User: The surface this minibinder covers is a patch of strands and loops, where arginines lie beside hydrophobic side chains, on the Biogenesis AIM24 protein from Streptomycetaceae.

Target: MIEELGDRWLIRLRGNPVLAVRRTEAALSVTFADEVVLTIAGPALLTEGPATAPGAAAVTGDGWGRLVGSTVLSAVAFKSGALRLVFSTGHHLNVGGAEPGTEASLQKPGVFCWSCRPGGSAMEILGAGD

Starting binder: NHIDFFKATRKQQRDLFIEVYFKYGIKDDDQLEKAVFKEYPSYSEDERLYIFAVFYPYFQLVKANGFDPKHLN

How do they meet?

Advisor: Binder helix 3 lies against target P50, L73 and V86, while acidic residues on helices 2 and 3 pair with target R8, R14 and R84. All structures and outcomes here are computed, and none is measured. Each round mutates the parent, meaning the best design so far.

User: Binder E47, in helix 3, grazes target P50. Were the binder to carry E47A, how would it fare?

Advisor: It is predicted to do worse than the parent, which stays. Alanine still grazes P50, so the contacts don't explain the loss.

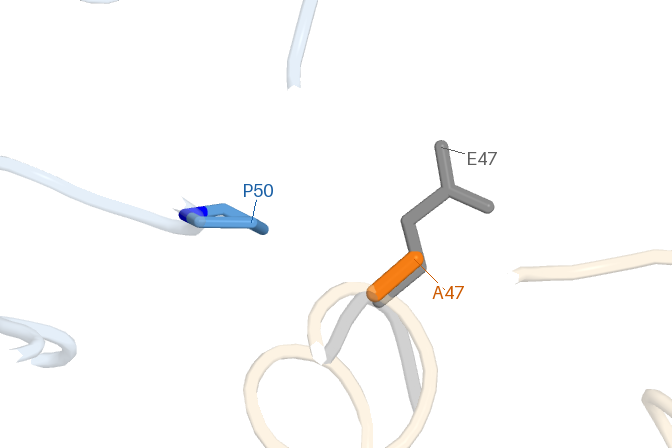
E47A beside target P50, with the old side chain gray, the new one orange and the target's residues blue. The close-ups each come from a single predicted structure, whose polar contacts are dashed; the description keeps to bonds found in a majority of the models.

User: Y56, in helix 3, rests on target L73. Is Y56L expected to bind less well than the parent?

Advisor: Yes, it is predicted to bind far less well, and no reliable pose emerges. Leucine may be unable to replace the ring's broad surface against L73.

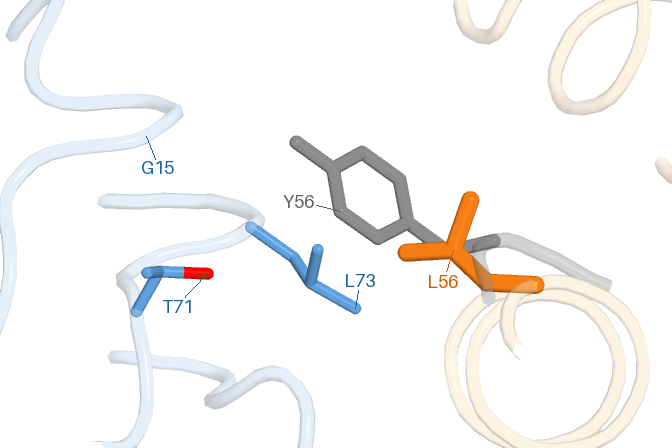
Y56L with target G15, T71 and L73.

User: In helix 3, E47 grazes target P50, and A53 lightly touches target L73, F87, S88 and G90. What is the impact of E47A/A53S?

Advisor: Predicted binding strength increases, and this becomes the parent. Since E47A alone does worse, the gain points to A53S. The contacts at both positions are unchanged, though a small hydroxyl might suit the nearby target backbone.

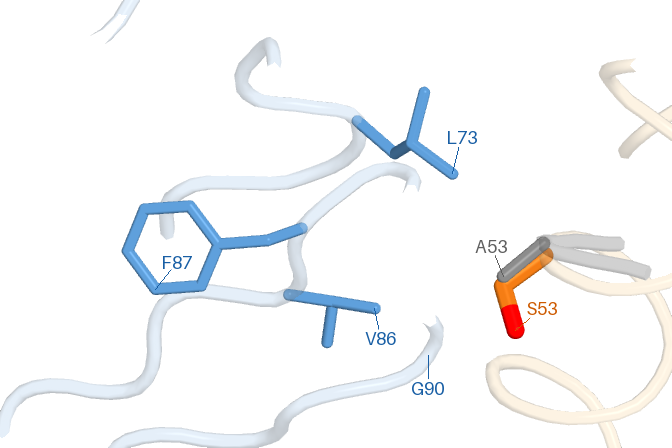
A53S with target L73, V86, F87 and G90.

User: E33, in helix 2, forms a salt bridge with target R14, and L49, in helix 3, lies against target R84 and V86. How would predicted binding shift with E33D/L49A?

Advisor: It is expected to weaken greatly. The binder sits differently, with D33 still paired to R14 and A49 now against that same arginine. Losing leucine's bulk may unseat helix 3, but the two effects can't be separated.

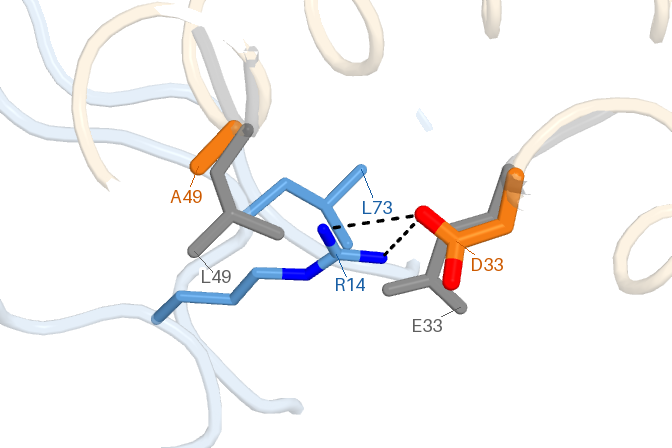
E33D/L49A with target R14 and L73, the old binder laid onto the new pose.

User: Binder loop residue F6 leans on target P50, and E33 pairs with target R14. Describe the change in predicted affinity from F6M/E33M.

Advisor: Predicted affinity falls sharply, with no dependable placement of the binder. An aromatic contact and a charge pair are removed together, and either could matter.

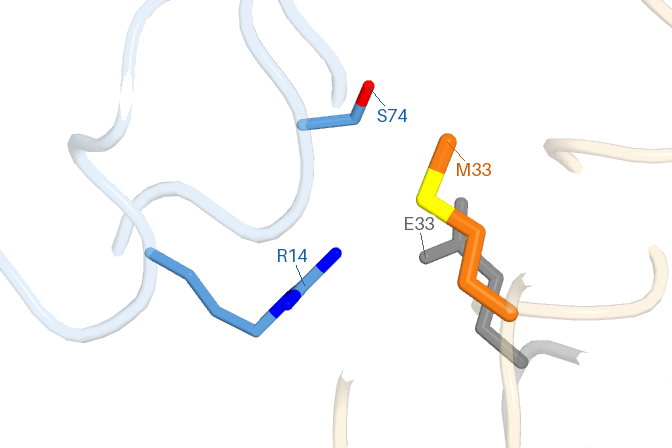
E33M with target R14 and S74.

User: In helix 3, E45 forms salt bridges with target R8 and R84, and D46 with R84. Is E45D/D46E predicted to make the binder stick better?

Advisor: No, predicted binding is far worse. D45 only skims the arginines, while E46 lies against target P50 and R84 and hydrogen-bonds to T52. Binder L49 also loses R84. The charges are unchanged, so side-chain reach probably matters.

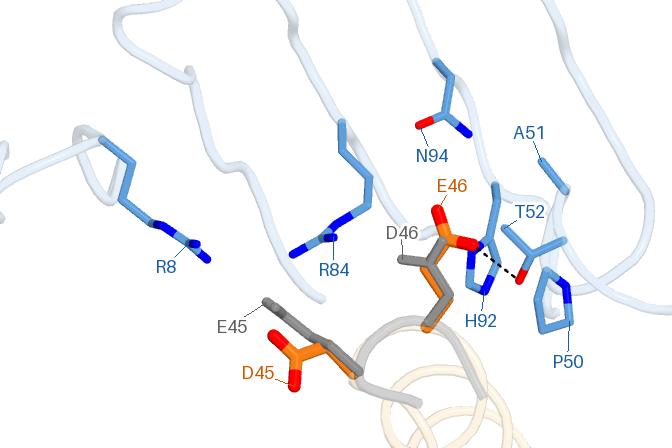
E45D/D46E with target R8, P50, T52 and R84.

User: Binder S53 brushes target L73, F87, S88 and G90. How would S53N fare against the parent?

Advisor: It is expected to do far worse, and its pose is uncertain. A site that accepts alanine and serine may lack room for asparagine's amide.

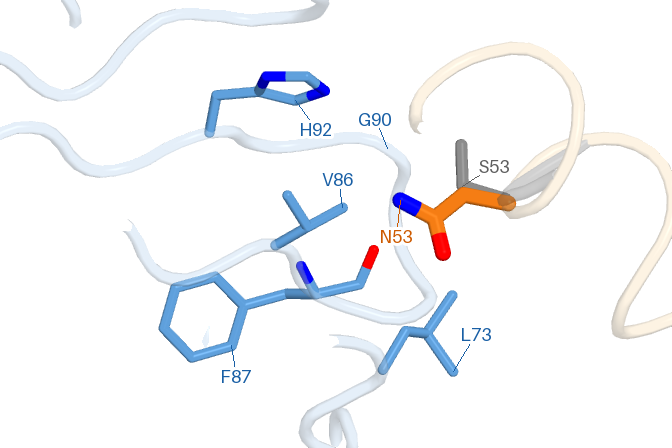
S53N laid onto the earlier pose, with target L73, V86, F87, G90 and H92.

User: Q13 in helix 1 and Q31 in helix 2 make no lasting target contact. Would Q13R/Q31E be expected to bind less well?

Advisor: No, it is predicted to bind better, and both mutations carry forward. Neither new residue holds a target contact, so the cause is unclear. The charges might stabilize the binder's own fold.

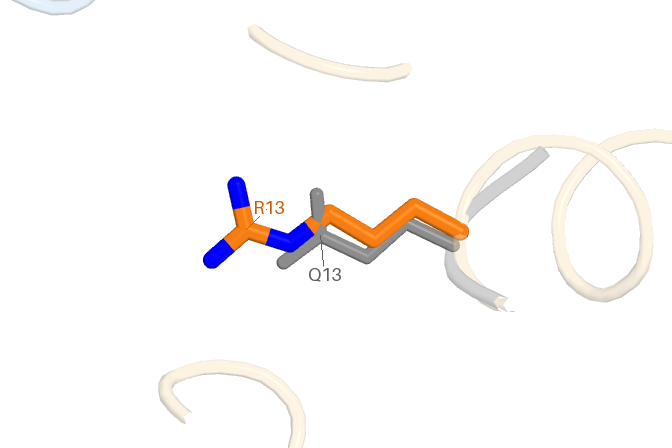
Q13R, with no target residue close enough to draw.

User: F59 and A64, in helix 3, also lack steady contact with the target. What impact does F59L/A64K have?

Advisor: Modelled binding strength is about the same, so the parent stays. The replacements also stay off the target, which probably explains the tolerance.

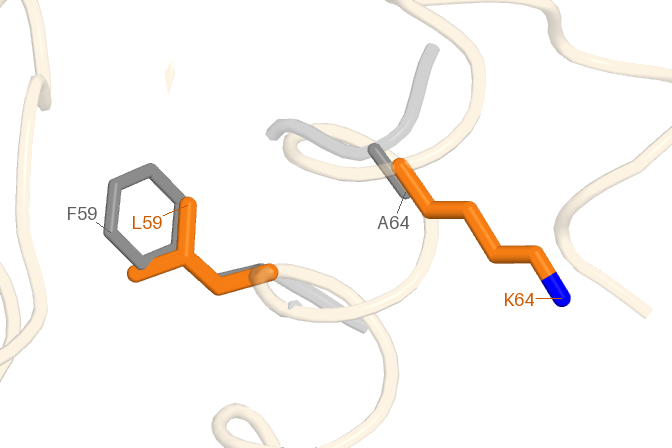
F59L/A64K, with no target residue near enough to show.

User: R48, in helix 3, has no consistent partner on the target. How would modelled binding shift with R48Q?

Advisor: It is predicted to strengthen, giving a new parent. Q48 hydrogen-bonds to target R8, and the pose shifts. On helix 2, D29 now meets target R14, E33 hydrogen-bonds to target S74, and K34 reaches target E3. In exchange, the salt bridges from E45 to target R8 and D46 to target R84 go, as does Y50's contact with target G49. Removing a positive charge near R8 plausibly relieves repulsion and lets the binder resettle.

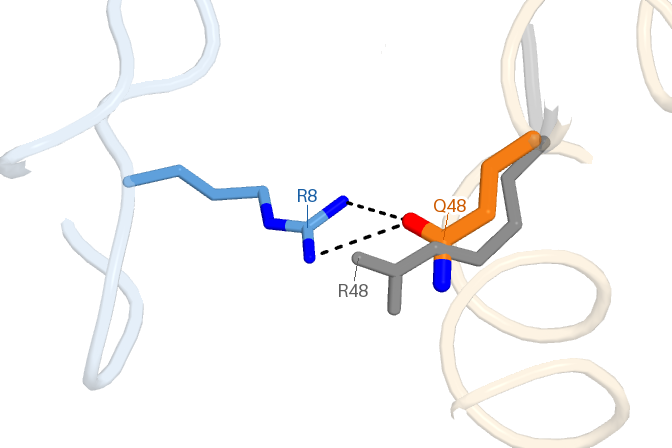
R48Q with target R8, the old binder laid onto the new pose.

User: In helix 2, D29 sits against target R14, and F37 against target R8 and L10. How does predicted affinity change with D29L/F37W?

Advisor: Predicted affinity falls steeply, and no trustworthy pose is found. Tryptophan may be too bulky, or the loss of an acid beside R14 may be costly.

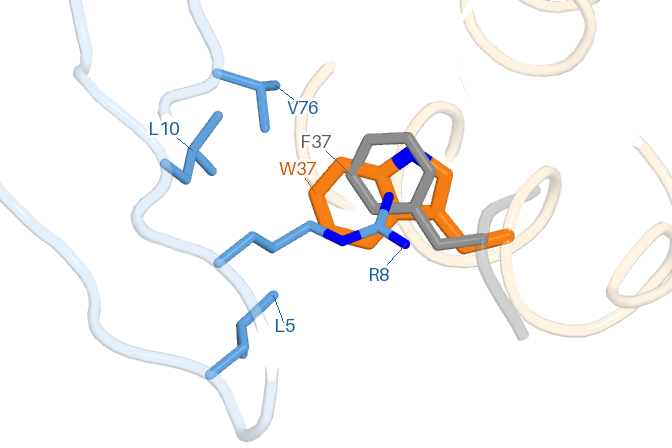
F37W with target L5, R8, L10 and V76.

User: Binder F37 covers target R8 and L10. E45 lies against target F78, pairs with R84 and hydrogen-bonds to S80. Does F37T/E45K improve predicted binding?

Advisor: No, it is predicted to be far worse, with no convincing docked arrangement. Threonine offers less hydrophobic surface and lysine puts a positive charge by R84, so both could contribute.

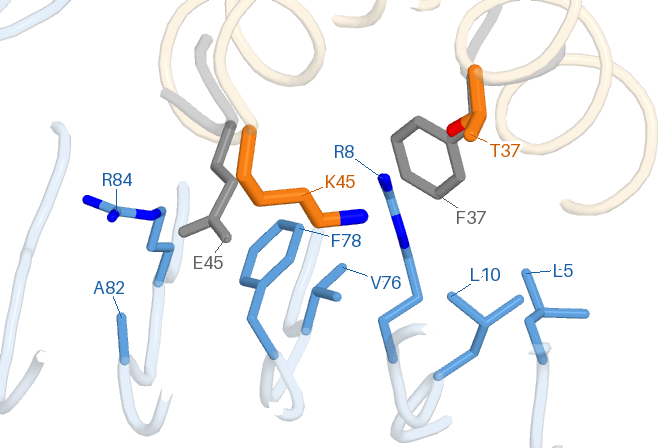
F37T/E45K laid onto the earlier pose, with target R8, L10, F78 and R84.

User: D30, in helix 2, forms salt bridges with target R12 and R14, and L49 rests on target R84 and V86. How would a binder carrying D30N/L49I fare?

Advisor: It is expected to do worse than the parent. N30 has only a hydrogen bond to R14, and I49 meets target V76, F78 and R84. Binder D46 regains its bridge to R84, but F6, K34 and E45 lose packing against target P50, L5 and R84, respectively. Either the lost charge or the altered branching could be responsible.

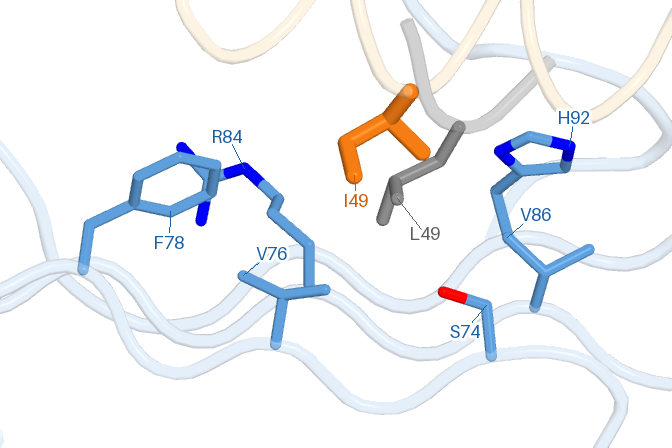
L49I with target V76, F78, R84 and V86.

User: Binder E33 pairs with target R14 and hydrogen-bonds to S74. Is E33F expected to bind less well?

Advisor: Yes, predicted binding is far weaker. The ring lies against R14 but can make neither polar interaction. The pose shifts, restoring the contacts given up with R48Q while parting binder D29 from target R14 and K34 from target E3. Glutamate seems to hold helix 2 in place.

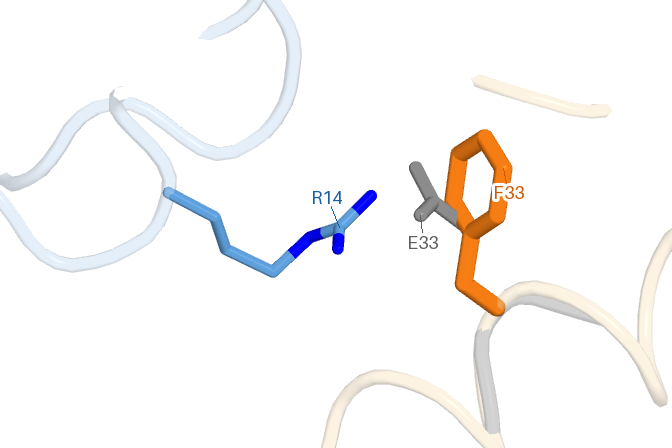
E33F with target R14, the old binder laid onto the new pose.

User: Binder D29 contacts target R14, and Q48 hydrogen-bonds to target R8. Identify the impact of D29F/Q48M.

Advisor: Computed binding strength drops greatly, and the binder can't be placed reliably. Both mutations take oxygen atoms away from beside an arginine, which may leave those charges poorly satisfied.

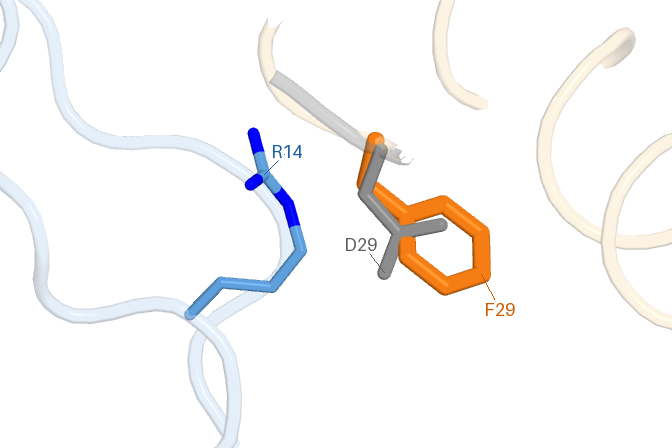
D29F laid onto the earlier pose, with target R14.

User: Binder D29 and E33 both meet target R14, and E33 also bonds to target S74. How would computed binding shift with D29E/E33L?

Advisor: It is predicted to weaken severely. Both new residues merely brush R14, and binder E45 loses its hydrogen bond to target S80. A longer acid at 29 apparently can't stand in for the one at 33.

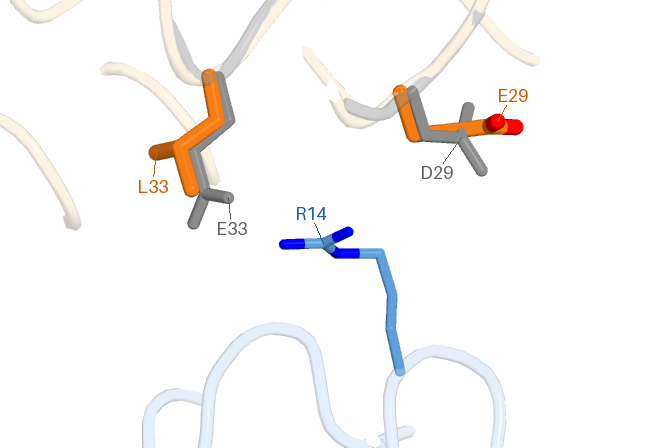
D29E/E33L with target R14, the old binder laid onto the new pose.

User: Binder D46 nestles against the target loop of P50, A51 and T52, hydrogen-bonding to the backbone of A51 and T52 and the side chains of T52 and H92. What does D46V do to predicted affinity?

Advisor: Predicted affinity falls sharply. Valine touches target P50 and R84, but its side chain can't accept hydrogen bonds, which is the likely cause. Binder K34 also loses target L5, and Y56 loses target R14.

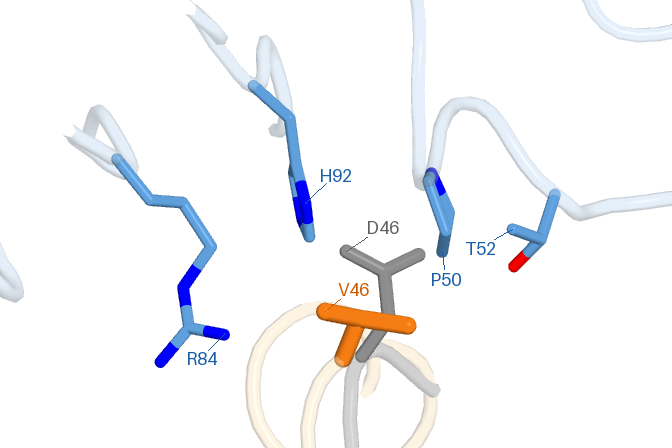
D46V with target P50, T52, R84 and H92, the old binder laid onto the new pose.

User: Which design comes out best?

Advisor: The one carrying Q13R/Q31E/E47A/R48Q/A53S. It is predicted to bind far better than the start, with a confidently modelled interface.

Final binder: NHIDFFKATRKQRRDLFIEVYFKYGIKDDDELEKAVFKEYPSYSEDAQLYIFSVFYPYFQLVKANGFDPKHLN

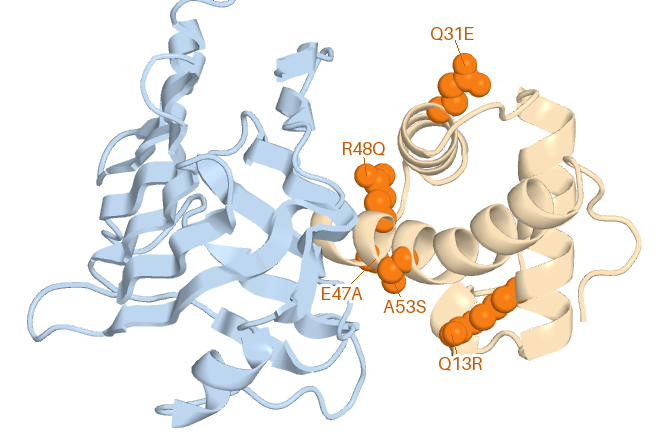
The final complex, target pale blue and binder pale orange, with side chains that differ from the start as orange spheres.

User: What does this target want from a binder?

Advisor: The predictions favor acids of suitable length facing its arginines: binder D30 at target R12 and R14, E33 at R14 and S74, and E45 at R84 and S80. They also favor aspartate at binder position 46, bonded to the target's A51–T52 loop, and neutral glutamine over arginine at 48, beside target R8.

Hydrophobic packing comes from binder F37 on target R8 and L10, L49 on R84 and V86, F52 and Y56 on L73 and R14, and F6 and Y50 on P50. Of these, only Y56 is mutated alone, so its ring has the clearest support. Binder position 53 does best with a small serine.

The predictions argue against asparagine at 53, leucine at 56, hydrophobic replacements at 33 or 46, and swapping the acid lengths at 45 and 46.